The target was the bacterial CRISPR type III-A protein Csm2.

Target sequence: MAFQHASLANGRWRTLSLAEQLGNIGSEVHRARLAQHTNEQRFLAARDRALELFELTLADPRWKGRLREIARVLEVFCDAVTGGKEYDSSLESLEKYFDHFALAARK

Starting nanobody, numbered sequentially along the chain: EVQLVESGGGLVQPGGSLTLSCAASGFTISGYFLAWYRQAPGKKRELVAFILSDGTTDYMDSVKGRFTISRDNAKNSVYLQMNSLRAEDTAVYYCAALNRRRGLISWGQGTLVTVSS

Structure prediction before any mutation:
Amino acid sequence: MAFQHASLANGRWRTLSLAEQLGNIGSEVHRARLAQHTNEQRFLAARDRALELFELTLADPRWKGRLREIARVLEVFCDAVTGGKEYDSSLESLEKYFDHFALAARK
Amino acid sequence: EVQLVESGGGLVQPGGSLTLSCAASGFTISGYFLAWYRQAPGKKRELVAFILSDGTTDYMDSVKGRFTISRDNAKNSVYLQMNSLRAEDTAVYYCAALNRRRGLISWGQGTLVTVSS
Repeated sequence: MAFQHASLANGRWRTLSLAEQLGNIGSEVHRARLAQHTNEQRFLAARDRALELFELTLADPRWKGRLREIARVLEVFCDAVTGGKEYDSSLESLEKYFDHFALAARK
Repeated sequence: EVQLVESGGGLVQPGGSLTLSCAASGFTISGYFLAWYRQAPGKKRELVAFILSDGTTDYMDSVKGRFTISRDNAKNSVYLQMNSLRAEDTAVYYCAALNRRRGLISWGQGTLVTVSS
């Protein structure tokens, strides 16, 4: 499946720090949380964008030492958007994790 | 309807090799994020290796250089070549596919790899 953000896949994403990349993912997680029970179309769109950004982050070779953590966060996200049955995950709790990186990226 | 079926697990001595296979049905694996995970008794499931939709691969540090993930789109299958096996590689190995349009990870049933003398 081709990336929806082709320009991000080709360069600009890899100029961002890990904190900036995770902050961008967190923005989509936030949008998904706001729409989760109120607007299914917006929820699904934010979910799909977050998943694309996760793949771009996993593809970034600078984060090889962090792959276990990043992959776990992706697992938790997928669990949260499908009902939380495996990890008792919620988008609210996951959003707090991402808030740390969004704040760090703004320094 | 979506199924992933692992095979190729078994008992092997330290230093040995195994090839795990994962046959997909109900969807075409091209363009998917595909991964192998493993779960040792009493442990959380952990990522071992992945291949992204664009073909990028990576591995957890403890298996890097020993394991190779690959896919064969014509056979709709994902593979994990495991060389220089160690006792700590003993686990049930799971094939996984991420469907970005459905926001879910599909899991296989797992195949047991036991590394013991």

All structures and changes in binding described here were computed, and none was checked by experiment.

The first variant combined D54Y and D58Y in the binder's CDR2. D54 had no steady partner, while D58 lay against target K64 and L67, forming a salt bridge with the lysine. The pair was predicted to destabilize the complex. No reliable binding pose emerged; losing the salt bridge or adding bulky rings may have been responsible.

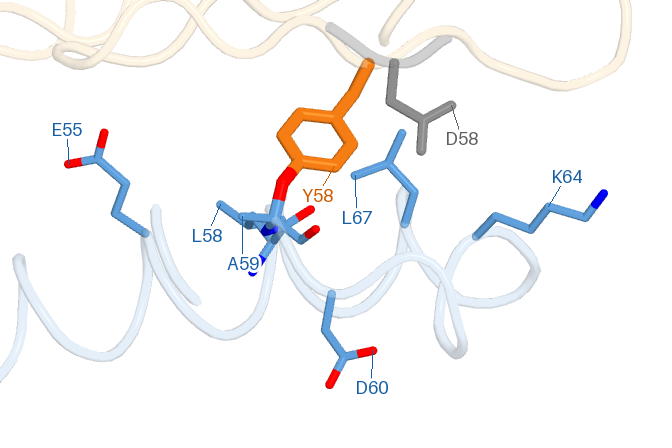
D58Y, with the old side chain in gray, the new one in orange and target residues, including K64 and L67, in blue. Only one of the repeated predictions is pictured each time, with dashes for its possible hydrogen bonds; the text follows the consensus of the predictions, so the two can differ.

S53T and D58N were also made on the starting design, where S53 hydrogen-bonded to target E55 and D58 paired with target K64. This variant was predicted to bind more tightly and was carried forward. T53 packed against target E55 and hydrogen-bonded to it through both side chain and backbone. N58 gave up the salt bridge but still touched target L67 and gained a hydrogen bond to the backbone of target L58. Both small polar residues probably fitted this helical surface well, though their effects were not separated.

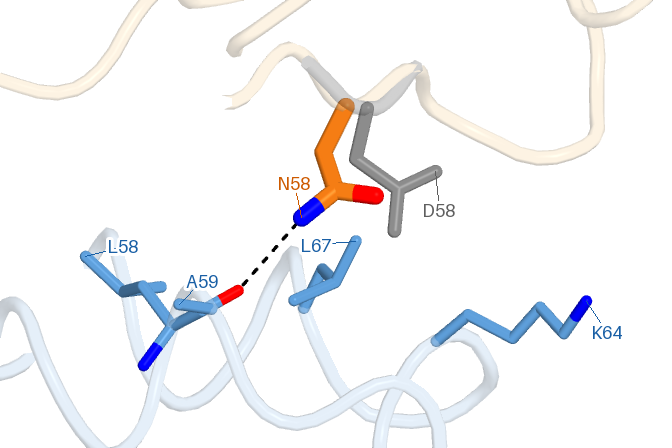
D58N beside target L58, K64 and L67.

N58F replaced that hydrogen-bonding asparagine, while I105D changed a CDR3 residue resting on target E75 and C78. The result was expected to be a much weaker binder, and it could not be placed with confidence. Phenylalanine lacks asparagine's hydrogen-bonding amide, and target E75 may have repelled the aspartate.

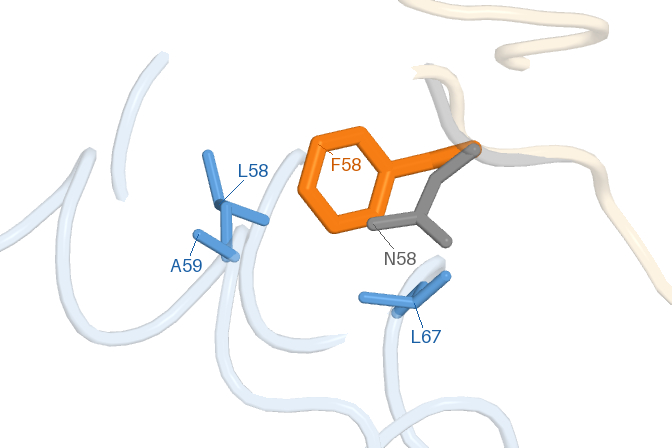
N58F overlaid on the earlier pose, near target L58, A59 and L67.

G103A and I105M both altered CDR3. G103 only grazed target R47, L51, C78, V81 and T82, and I105 contacted target E75 and C78. Predicted binding was essentially unchanged, so the variant was not kept. A103 packed against target R47, but M105 retained only target C78, and binder F33, R102 and L104 lost contacts. Gains and losses may have cancelled.

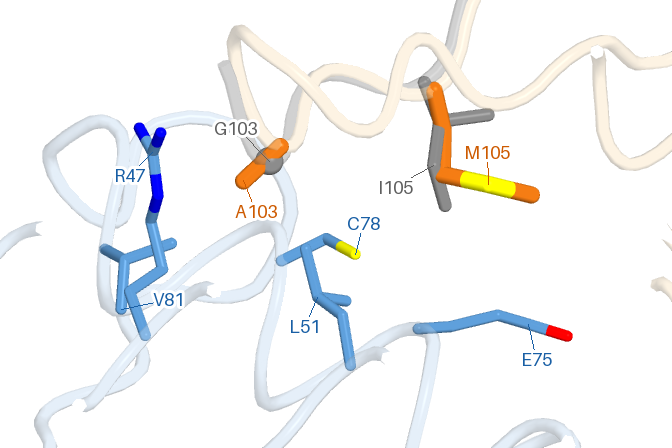
G103A and I105M with target R47, E75 and C78.

Next, T56M changed a CDR2 residue with no steady contact, and N58F again replaced the asparagine touching target L58 and L67. Together they were expected to hurt badly. The model gave no dependable pose, which suggested, as before, that position 58 might not suit an aromatic ring.

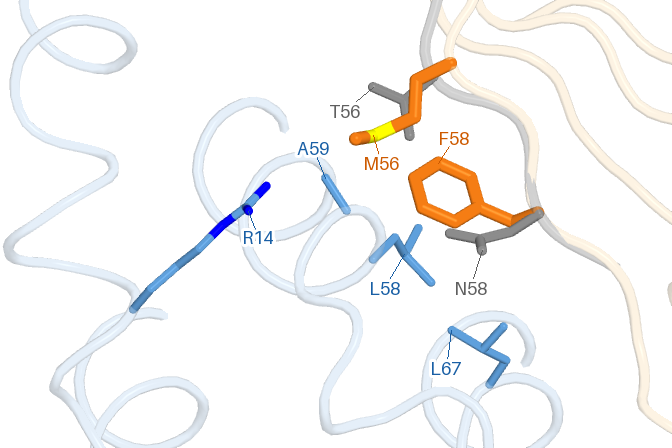
T56M and N58F overlaid on the earlier pose, near target R14, L58 and L67.

T56W and N58I revisited the same free threonine and hydrogen-bonded asparagine. This variant was predicted to bind far more weakly, and its placement was uncertain. Isoleucine is not aromatic, so loss of the polar group at 58 may have mattered more than ring shape, although the large tryptophan could also have contributed.

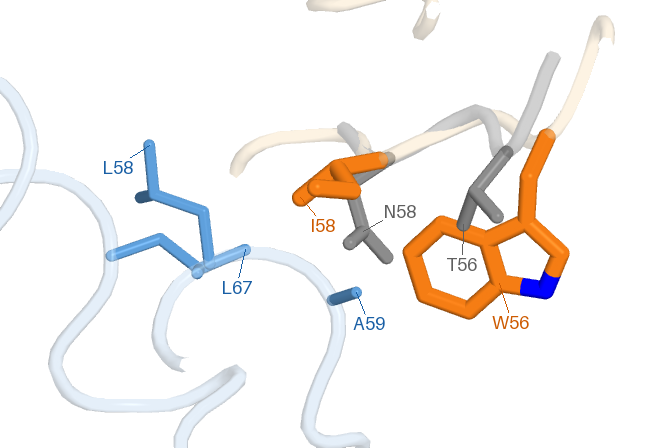
T56W and N58I overlaid on the earlier pose, beside target L58, A59 and L67.

F33N in CDR1 was paired with G103I. F33 lay against target E55, L58 and L74, while G103 made only glancing contacts. These mutations were predicted to destabilize the complex severely. With no trustworthy pose, the cause was unclear: a polar amide may have suited the target leucines poorly, or isoleucine may have crowded CDR3.

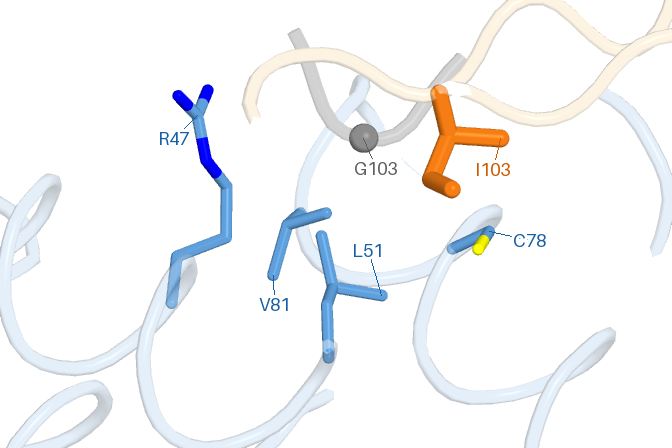
G103I overlaid on the earlier pose, among target R47, L51, C78 and V81.

R102T and G103A changed an arginine whose backbone hydrogen-bonded to target R47 and the loosely contacting glycine beside it. The variant was expected to be a stronger binder and became the best design so far. T102 preserved the backbone bond, A103 packed against target R47, and binder R100 gained contact with target L51. The added methyl group plausibly filled a small gap, while removing an arginine may have eased repulsion near target R47.

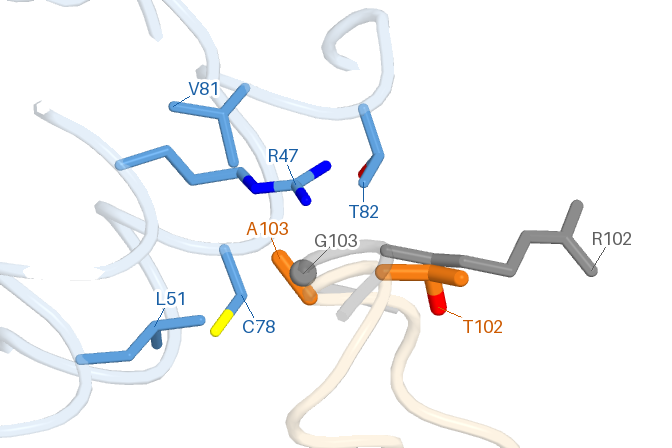
R102T and G103A near target R47, L51 and C78.

L52Y and L98V replaced a CDR2 leucine touching target E55, L58 and A59 and a CDR3 leucine touching target L74 and C78. Much weaker binding was predicted. Y52 lost target L58, V98 scarcely reached target C78, and binder T53 and M60 lost packing. Despite new contacts from binder T56 and A103, enlarging one leucine and shortening the other probably spoiled the hydrophobic fit.

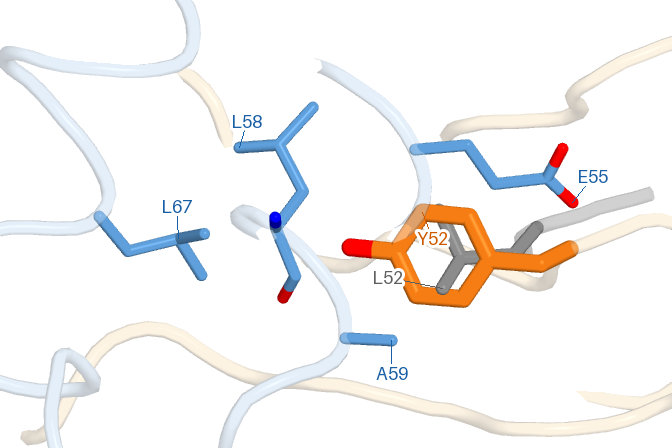
L52Y beside target E55, L58 and A59.

L52I changed the same CDR2 leucine, and A103I enlarged the alanine resting on target R47. The combination was expected to hurt greatly. I103 reached target R47, L51, C78 and V81, but I52 held only target A59, binder F33 lost target L74, and binder T53 lost its backbone bond and packing with target E55. Extra contact in CDR3 apparently could not make up for a loosened CDR2.

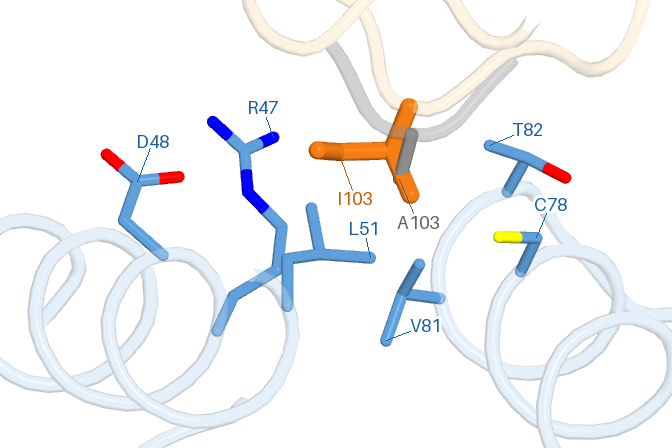
A103I among target R47, L51, C78 and V81.

R101T and A103G altered two partners of target R47, the first bonded through its backbone and the second packed against it. This variant was predicted to bind more weakly. T101 kept the hydrogen bond, whereas G103 lost the packing. That supported a role for the alanine methyl group, although the lost arginine side chain may also have counted.

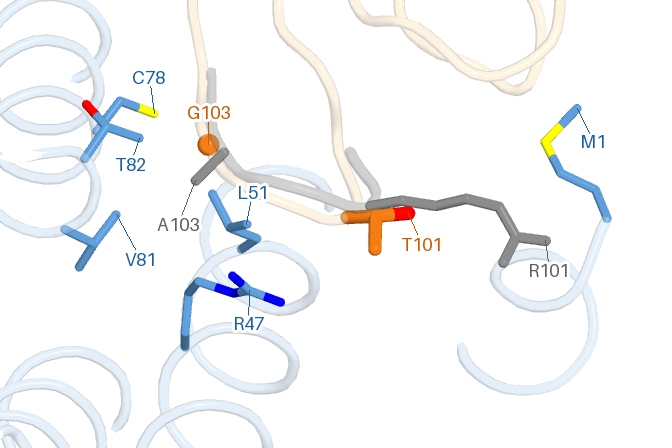
R101T and A103G with target R47, L51 and C78.

In the next variant, T102I and L104P replaced the threonine bonded to target R47 and a leucine lying on target T82. They were predicted to destabilize the complex strongly. Both new residues merely brushed those partners, and binder T53, R100 and I105 lost packing. Proline restricts the backbone and may have bent CDR3 out of its binding shape.

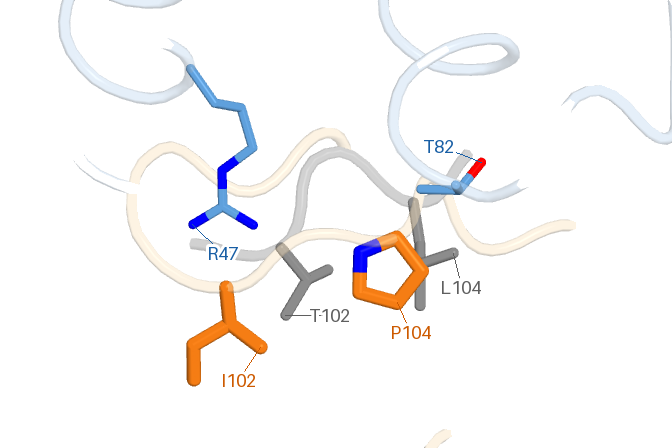
T102I and L104P beside target R47 and T82.

R101I and A103Y returned to the backbone bond and packing at target R47. A far weaker binder was expected. Y103 hydrogen-bonded to target D48 and the R47 backbone and packed widely, reaching target L51, F77 and V81. However, I101 lost its hydrogen bond, and binder F33, L52 and T53 lost contacts with target E55 or L58. The large ring may have levered the binder away from that patch.

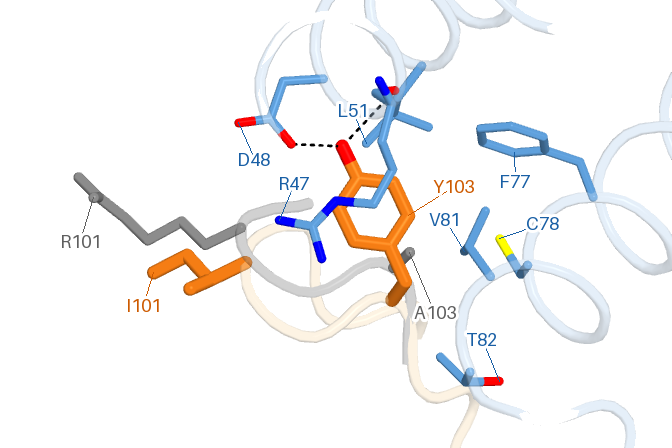
R101I and A103Y with target R47, D48, L51 and F77.

T53Y and A103V replaced the threonine hydrogen-bonded to target E55 and the alanine against target R47. The variant was predicted to bind much more weakly. V103 added target F77, C78 and V81, but Y53 touched target E55 without hydrogen bonds, and binder F33 and L52 lost packing. Tyrosine was probably too long to position its hydroxyl as threonine had, and greater bulk at 103 again accompanied losses elsewhere.

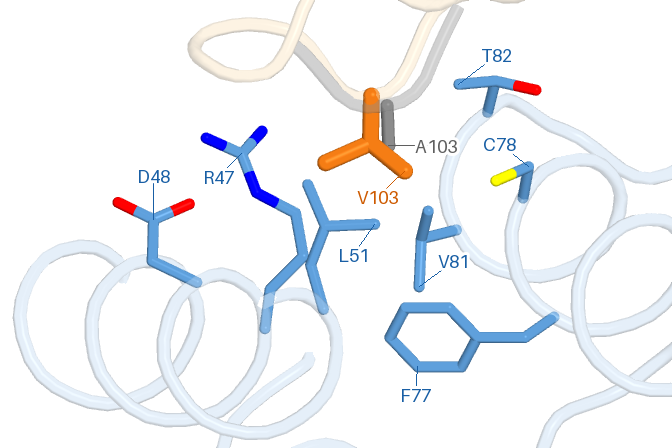
A103V among target R47, F77, C78 and V81.

R101E and T102Q changed both residues whose backbones bonded to target R47. The pair was expected to hurt. E101 kept its backbone bond but formed no salt bridge, and Q102 only skimmed target R47 and T82. Losing the bond at 102 was a plausible cost.

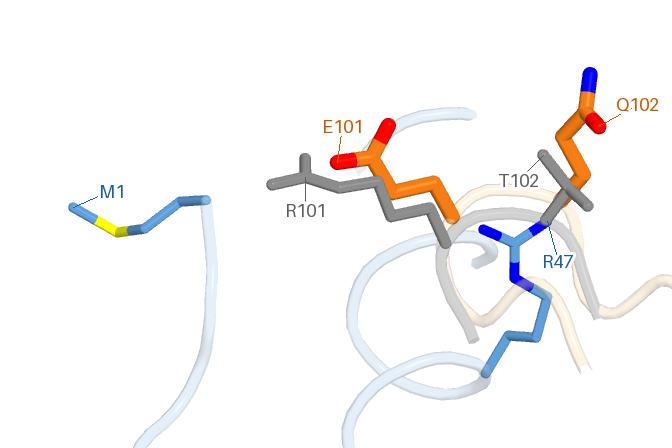
R101E and T102Q near target M1 and R47.

L52K and N58I replaced the leucine on target E55, L58 and A59 and the asparagine against target L67. A large destabilization was predicted, and no convincing pose was found. Burying a charge on a largely hydrophobic patch may have been costly, as may removing the polar group at 58.

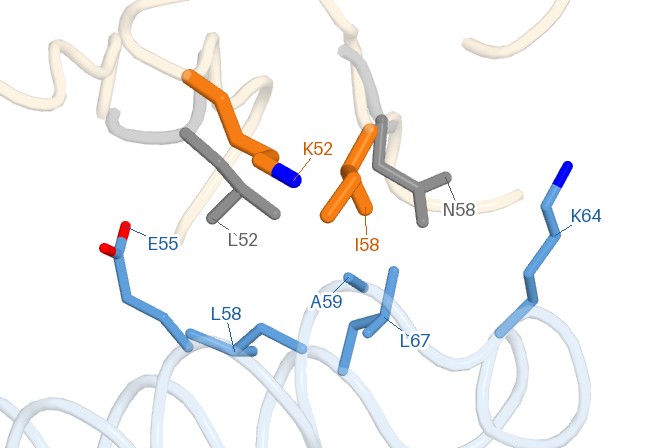
L52K and N58I overlaid on the earlier pose, near target E55, L58 and L67.

F33L and L104Q changed the ring touching target E55, L58 and L74 and the leucine on target T82. These mutations were predicted to stabilize the complex and were kept. L33 retained only target E55, Q104 hardly touched target T82, and binder A103 gained target C78. The contacts did not readily explain the improvement, though a smaller residue at 33 may have let CDR3 settle closer.

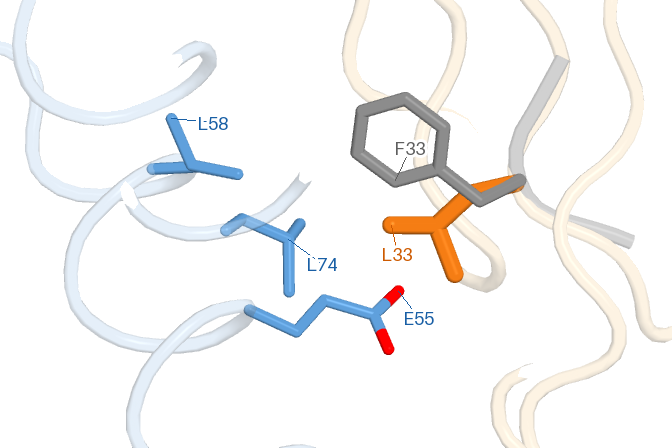
F33L beside target E55, L58 and L74.

That variant was the best overall. It carried F33L, S53T, D58N, R102T, G103A and L104Q, and was predicted to bind far more tightly than the starting nanobody, with a confidently modelled interface.

Final sequence: EVQLVESGGGLVQPGGSLTLSCAASGFTISGYLLAWYRQAPGKKRELVAFILTDGTTNYMDSVKGRFTISRDNAKNSVYLQMNSLRAEDTAVYYCAALNRRTAQISWGQGTLVTVSS

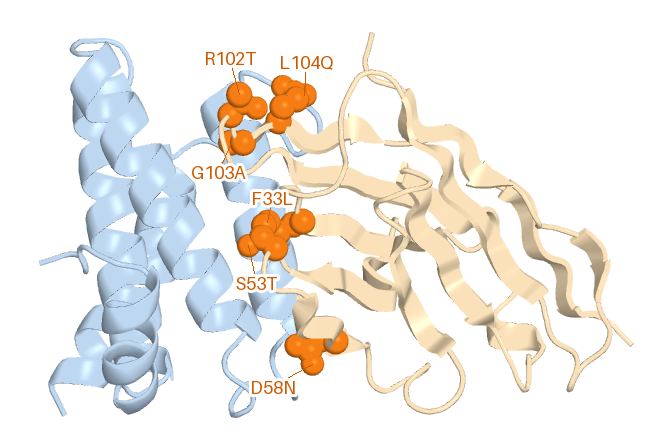
The final complex, with the target in pale blue, the binder in pale orange and side chains that differ from the start as orange spheres.

Against Csm2, the predictions favored compact side chains, although mutations always came in pairs and individual preferences remained inferences. In CDR2 they favored leucine at 52 on target E55, L58 and A59, threonine at 53 hydrogen-bonding to target E55, and asparagine at 58 bonding to the target L58 backbone, with leucine nearby at CDR1 position 33. In CDR3 they favored backbone bonds from 101 and 102 to target R47, alanine at 103, and hydrophobic L98 and I105 around target C78, while 104 could be polar. Binder framework residues R45 and E46 supplied salt bridges to target E86 and R68. The predictions disfavored variants with aromatic or hydrophobic residues at 58, replacements for L52, tyrosine at 53, proline at 104, aspartate at 105 or anything larger than alanine at 103, even when that bulk added contacts.